Researcher: The target is an archease domain-containing protein from Bacillota, possibly just one domain of it: MSMAKGFLVVDHVADVRIKAWGEGFADVFSQVAKGMWSVMFGEAQIPAIDRWHIEVTGIDMEDLLIAFLNEQLVLFDTDGLVMAHIEELTIEAGPDGEELRLEAVLCGAPVSQVDANINVQIKAATFHGLELTPTEAWVTFDV

The starting design is a 63-residue minibinder: MSAEERFREMARLFYLYRYNPPYADELRGYLENPELLEDMSPDERERFYRYKAFFEKKEARRQ

A model of the two together, with the target as the first chain:
């Protein structure tokens, strides 16, 4: 019997996990960010009409990556900024060697200029199951 | 506040604390509360201890 109306919530996973790879931490960080935005907007073409800076710090590379991703989510929530690509990304040791600093230039658009529906809302990048090397990362996102 | 929300707030405070000393007392409240450990995953516990070690080292240098 065909059901005339209804809906079905198919096995819902509370988290999304992304694998990213590249040559060096800057590449890996950039690919994780691209993956994060791909989860939220799918294959939508994001216009590259605005540029903005992100500056974050961390006490290790894992801390720095999570800070970088979560800052993007904050900017999306507060300013509606959607990333198309990363133009520049640098990671430097602080003067005393106890902290790392990341500076990046992101290109993208306000969400009002994106001709696509959001697929998945990501709440946060998390440390759960986080794996990070100079060539690969696994990041779990809370949705 | 759920356990996950408390861990996120601790991480937010840790980020703010590194450049804003007035957050030290609030962050200390999280880092010195062993009840937070009860619902943490192994990865979260490892992160908690890294933050605690950094905090204690930084606060010792201020004395």
């Amino acid at each position: 019997m065909s059901m005339a109306k209804g809906f079905l919530v198919v096995d819902h996973v509370a988290d999304v996990r992304i694998k990213a790879w590249g040559e060096g931490f800057a590449d890996v960080f950039s690919q994780v960010a691209k993956g994060m935005w791909s989860v939220m907007f799918g294959e939508a073409q994001i216009p590259a009409i605005d540029r903005w800076h992100i500056e974050v710090t961390g006490i290790d590379m894992e801390d720095l990556l999570i800070a970088f991703l979560n800052e993007q989510l904050v900017l999306f929530d507060t300013d509606g900024l959607v990333m198309a690509h990363i133009e520049e990304l640098t990671i430097e040791a602080g003067p005393d060697g106890e902290e790392l600093r990341l500076e990046a230039v992101l290109c993208g658009a306000p969400v009002s200029q994106v001709d696509a529906n959001i697929n998945v809302q990501i709440k946060a990048a998390t440390f759960h199951g986080l794996e990070l090397t100079p060539t690969e990362a696994w990041v779990t996102f809370d949705v | 506040m759920s356990a996950e929300e408390r861990f996120r707030e601790m991480a937010r405070l840790f980020y703010l604390y590194r450049y804003n000393p007035p957050y030290a007392d609030e962050l200390r409240g999280y880092l010195e509360n062993p009840e937070l450990l009860e619902d943490m995953s192994p990865d979260e516990r490892e992160r908690f201890y890294r933050y605690k070690a950094f905090f204690e080292k930084k606060e010792a240098r201020r004395q």

How does it sit on the target?

Modeller: None of these binders has been made or assayed, so structures and outcomes alike are computed. The binder uses its first and third helices. On helix 1, Phe7 rests against the target's Phe127, Phe14 against Ile59 and Tyr19 against Thr57. Arg8 forms a salt bridge with the target's Asp142, while Arg18 pairs with Asp63 and hydrogen-bonds to Thr57.

On helix 3, Tyr51 and Phe54 also cover the target's Ile59. The binder's Arg47 and Arg50 pair with Asp60, and its Lys57 and Arg61 with Glu98, both in target loops.

Researcher: What does the replacement Y15F do?

Modeller: It strengthens the modelled interaction, so this candidate becomes the incumbent, the design that further replacements build on. Tyr15, on helix 1, only grazes the target's Val56, whereas Phe15 settles against Ala67 in a target helix. Dropping the hydroxyl probably suits that small nonpolar side chain. The binder's Arg18 gives up its hydrogen bond to the Thr57 side chain but keeps the backbone one.

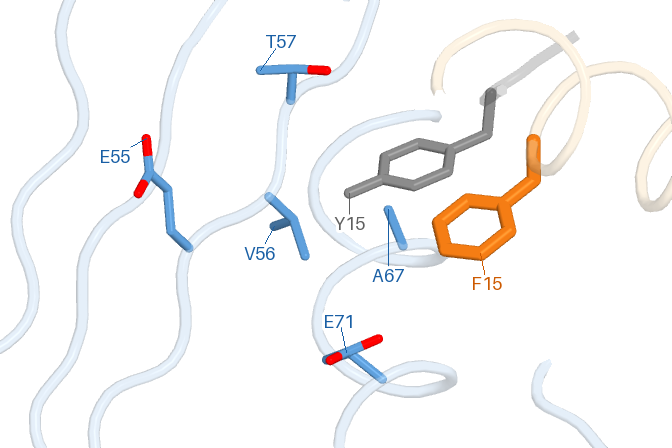
Y15F, with the old side chain in gray, the new one in orange, and target residues including Val56, Ala67 and Glu71 in blue. Each close-up shows one of several predicted models, with close polar atoms joined by dashes; the text counts only contacts that most of the models share.

Researcher: How does R18N/R61Y fare?

Modeller: It ranks far lower. The incumbent's Arg18 holds the target's Thr57 backbone and Asp63, and its Arg61 pairs with Glu98. With both replaced, the binder cannot be placed reliably. Removing two positive charges from an acidic site is a plausible cause, though their effects can't be separated.

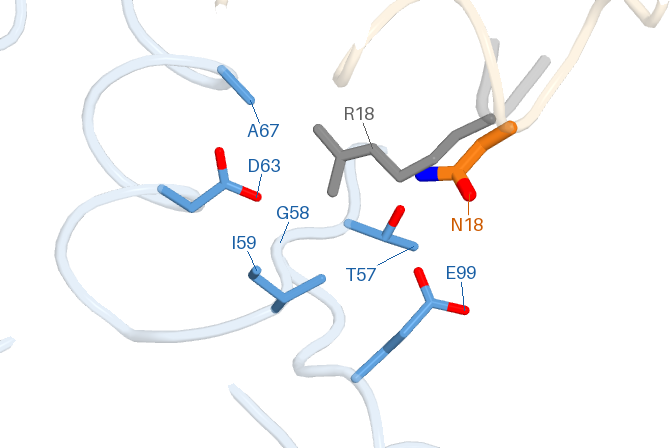
R18N laid onto the earlier design's pose, near the target's Thr57, Ile59 and Asp63.

Researcher: And F14M/F54M?

Modeller: That candidate is much less likely to bind, by the model. Both phenylalanines lie against the target's Ile59, and Phe54 also meets Glu99. The methionine version has no dependable pose, which suggests that flexible chains substitute poorly for at least one of these rings.

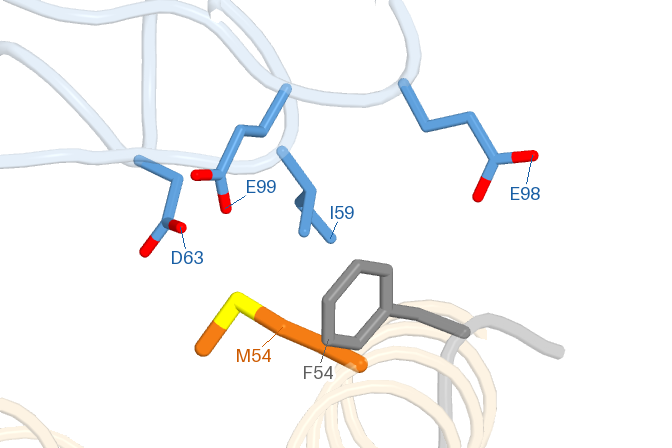
F54M beside the target's Ile59, Glu98 and Glu99.

Researcher: What about R8K/R50K?

Modeller: The pair ranks higher, and both are carried forward. In the incumbent, Arg8 reaches the target's Asp15 as well as Asp142 and Thr126. Lys8 lets go of Asp15 but keeps the other two, and Lys50 preserves the bridge to Asp60. The binder's Phe15 also gains contact with Asn70. Lysine evidently supplies the charge, but neither replacement can be credited alone.

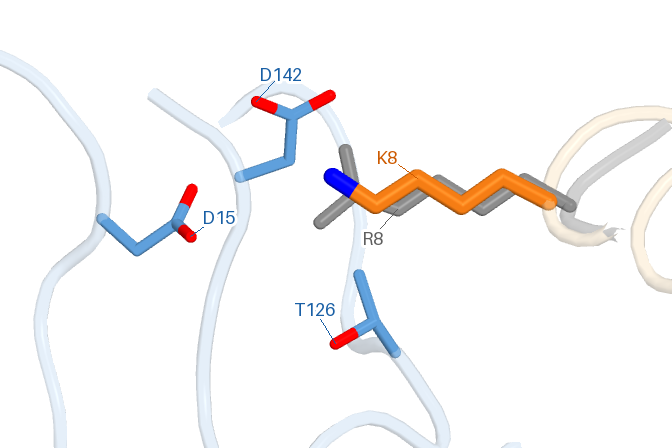
R8K with the target's Asp15, Thr126 and Asp142.

Researcher: What happens with R6F?

Modeller: The modelled interaction gets much weaker. Neither side chain at this helix 1 position has a lasting contact with the target, yet the pose shifts. The binder's Lys8 loses Thr126, its Ala11 leaves Phe127, and its Glu4 trades one like-charged neighbour, Asp15, for another, Asp142. New contacts from Phe15 to the target's Glu55 and from Arg18 to Glu99 apparently don't compensate. The effect seems indirect.

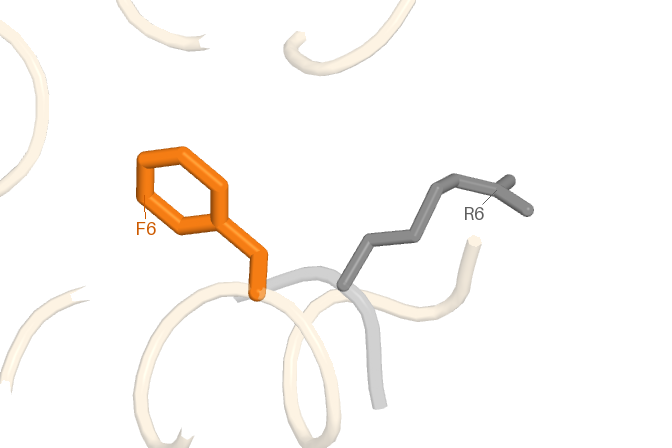
R6F, with the old binder laid onto the new pose and no target residue near enough to draw.

Researcher: And F48W?

Modeller: It ranks lower, so the incumbent stays. Position 48 is on helix 3, and neither ring steadily touches the target, so the contacts don't explain the drop.

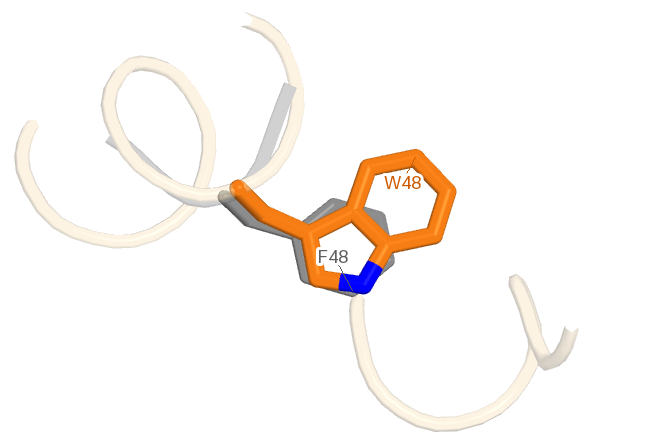
F48W, with no target residue close enough to show.

Researcher: How does Y19E/K50M compare?

Modeller: By the model, binding becomes far less likely. The incumbent's Tyr19 hydrogen-bonds to the target's Thr57 backbone, and its Lys50 pairs with Asp60. The candidate finds no trustworthy placement. Adding an acid while removing a base probably works against this negatively charged surface.

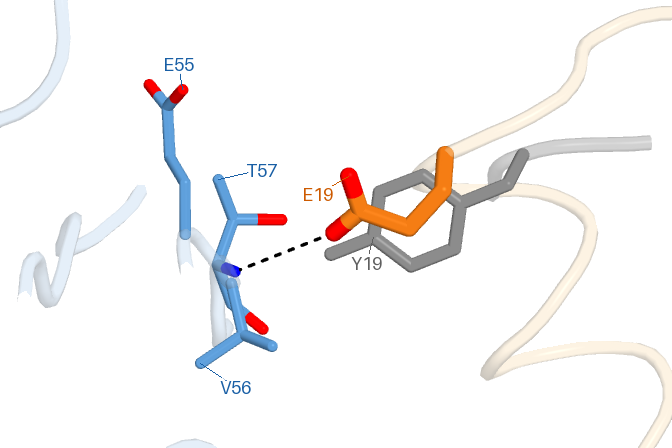
Y19E near the target's Glu55, Val56 and Thr57.

Researcher: What does R18K do?

Modeller: The ranking is essentially unchanged, and the incumbent keeps its arginine. Lys18 makes the same links to the target's Thr57 backbone and Asp63, although the binder's Lys8 slips off Thr126. Either long, positive side chain appears able to do this job.

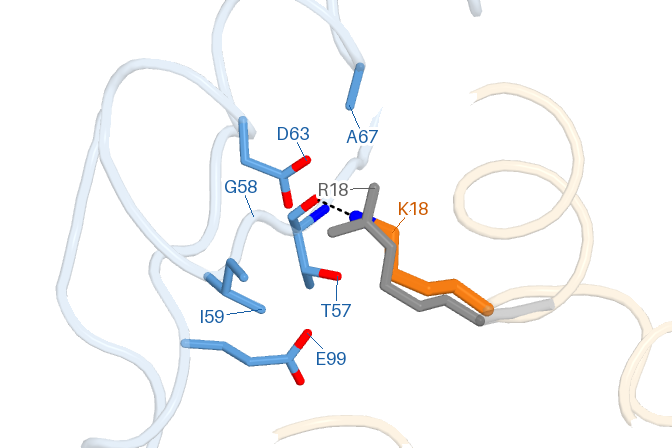
R18K among the target's Thr57, Ile59 and Asp63.

Researcher: And R47M/R61K?

Modeller: This candidate ranks far below the incumbent. Arg47 pairs with the target's Asp60 and leans on Phe127, while Arg61 bridges Asp96 and Glu98. After the replacements, the pose is too uncertain to read. I suspect the charge lost at position 47, since lysine keeps it at 61, but the pair doesn't establish that.

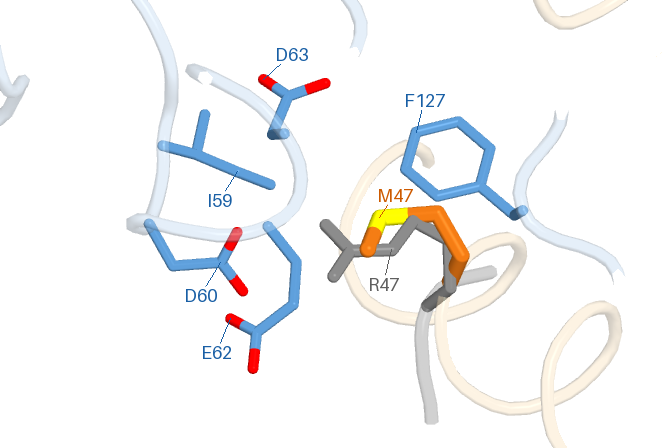
R47M with the target's Asp60, Glu62 and Phe127.

Researcher: What comes of A11F/R18Y?

Modeller: The model makes it much less likely to bind. Ala11, on helix 1, sits against the target's Phe127, and Arg18 ties into Thr57 and Asp63. No convincing complex emerges for the candidate. Phenylalanine may crowd a space that fits alanine, and tyrosine cannot form the salt bridge, so either could be responsible.

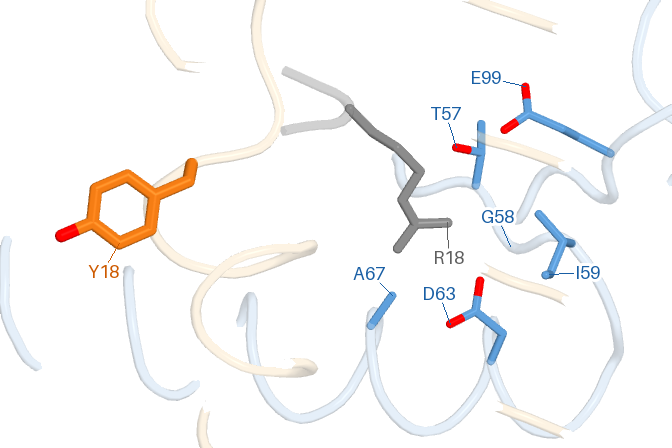
R18Y laid onto the earlier design's pose, beside the target's Thr57, Ile59 and Asp63.

Researcher: What about R18K/Y19K/D43Q?

Modeller: The modelled interaction gets stronger, and all three enter the incumbent. Lys18 retains the target's Thr57 backbone and Asp63. Lys19 exchanges tyrosine's hydrogen bond to that backbone for a salt bridge with Glu71. Position 43, on helix 3, has no regular partner before or after, and the binder's Lys8 again loses Thr126. Since R18K alone is neutral, the new bridge is a plausible source of the gain, though removing the negative charge at 43 may also help.

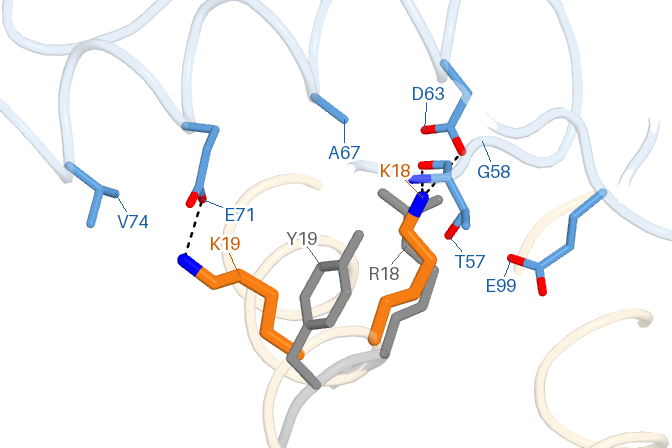
R18K/Y19K with the target's Thr57, Asp63 and Glu71.

Researcher: How does Y51F fare?

Modeller: It ranks higher and is kept. Tyr51 touches the target's Ile59, Phe127 and Asp63, hydrogen-bonding to the last. Phe51 keeps only the two nonpolar partners, and the binder's Phe7 loses touch with Phe127. The hydrogen bond may not repay the cost of taking the hydroxyl and the acid out of water.

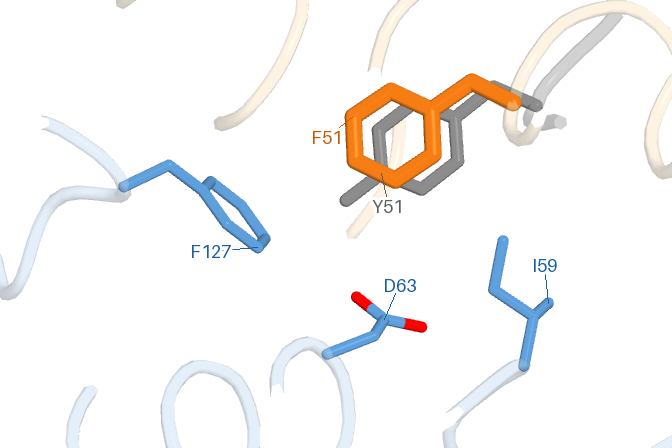
Y51F beside the target's Ile59, Asp63 and Phe127.

Researcher: And F14Y/F15Y/K18M?

Modeller: It falls far down the ranking. In the incumbent, Phe14 covers the target's Ile59, Phe15 spreads across Ala67, Asn70, Glu71 and Val74, and Lys18 holds Thr57 and Asp63. The candidate has no reliable pose. It undoes the favorable Y15F, puts another hydroxyl by a nonpolar contact and removes a charge, any of which could contribute.

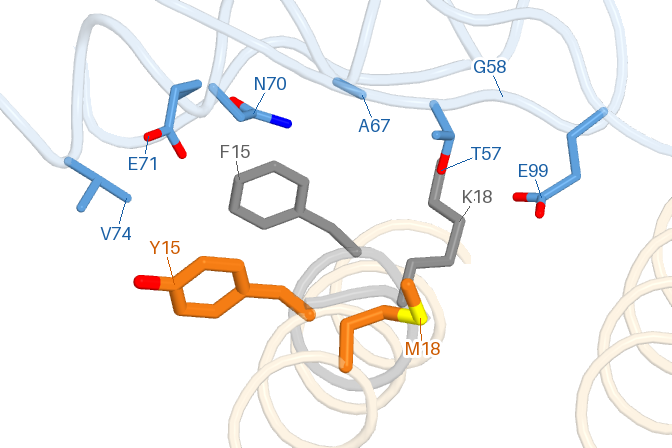
F15Y/K18M laid onto the earlier design's pose, near the target's Thr57, Ala67, Asn70, Glu71 and Val74.

Researcher: What does F15L/F51I do?

Modeller: It greatly weakens the modelled interaction. Leu15 still reaches the target's Ala67 and Asn70, but not Glu71 or Val74. Ile51 loses Phe127 and only brushes Ile59. The binder's Arg47 also loses a bridge to Glu62, while its Glu4 moves clear of Asp15. Being hydrophobic seems insufficient here, as the smaller side chains cover less than the rings do.

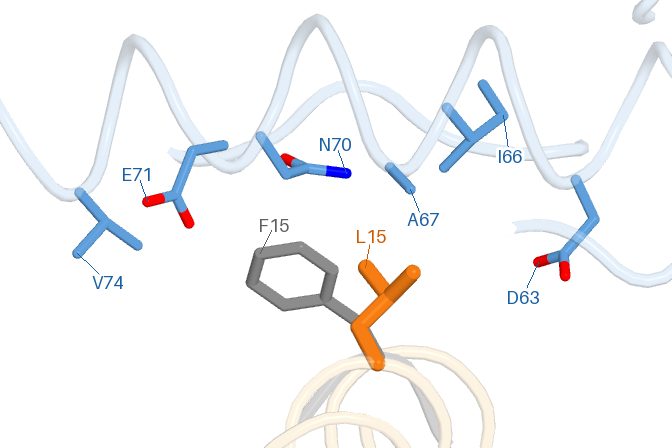
F15L with the target's Ala67, Asn70, Glu71 and Val74.

Researcher: How about E4D/R47L?

Modeller: The candidate is far less likely to bind, according to the model. Shortening Glu4, on helix 1, takes its charge away from the target's Asp15, which ought to be harmless or helpful. Leu47 still touches the target's Phe127 but forfeits arginine's bridges to Asp60 and Glu62. That loss is the likelier cause, and it fits the earlier candidate containing R47M.

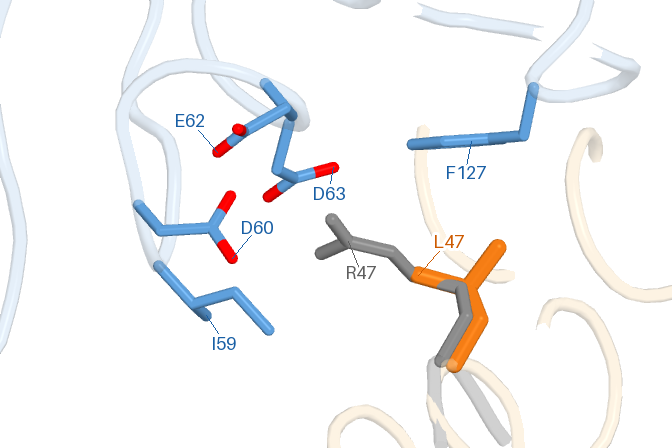
R47L near the target's Asp60, Glu62 and Phe127.

Researcher: And P22A/F48W?

Modeller: It ranks higher and becomes the incumbent. Neither position 22, on helix 2, nor position 48 holds a contact with the target before or after, though the binder's Phe7 regains Phe127. F48W alone ranks lower in an earlier background, so removing proline may help, perhaps by steadying the helix. The contacts leave that unresolved.

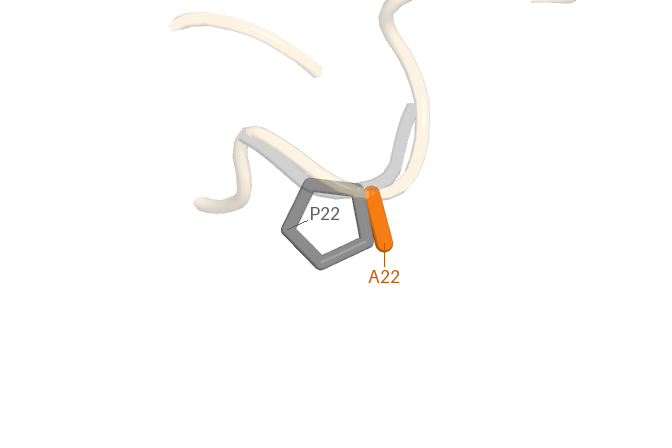
P22A, with no target residue within drawing range.

Researcher: Which design is best overall?

Modeller: That incumbent, which carries R8K/Y15F/R18K/Y19K/P22A/D43Q/F48W/R50K/Y51F. It ranks far above the start, and its interface is predicted with confidence. Its sequence is: MSAEERFKEMARLFFLYKKNPAYADELRGYLENPELLEDMSPQERERWYKFKAFFEKKEARRQ

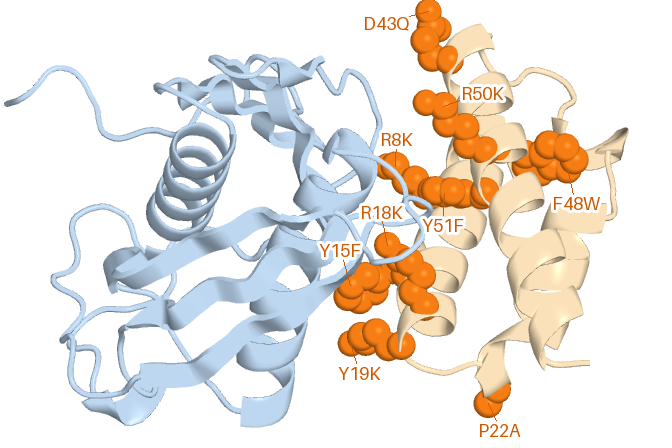
The whole final complex, with the target in pale blue, the binder in pale orange and side chains that differ from the start as orange spheres.

Researcher: What does this target want from a binder?

Modeller: The predictions favor an aromatic centre surrounded by positive charge. Binder phenylalanines at 7, 14, 51 and 54 cover the target's Ile59 and Phe127, with a small alanine at 11 alongside, and Phe15 lies on the target helix from Ala67 to Val74. At 15 and 51, single replacements favor phenylalanine over tyrosine.

Around that centre, the model prefers basic binder residues facing target acids: 8 to Asp142, 18 to Asp63, 19 to Glu71, 47 to Asp60 and Glu62, 50 to Asp60, 57 to Glu98 and 61 to Asp96. Lysine serves at 8, 18, 19 and 50, while 47 and 61 remain arginine.

The predictions disfavor removing those charges, especially at 18 and 47, adding an acid at 19, enlarging Ala11, or exchanging the interface rings for nonaromatic chains, although these lessons come from combined replacements. They also disfavor phenylalanine in place of Arg6, so positions with no steady target contact need care too.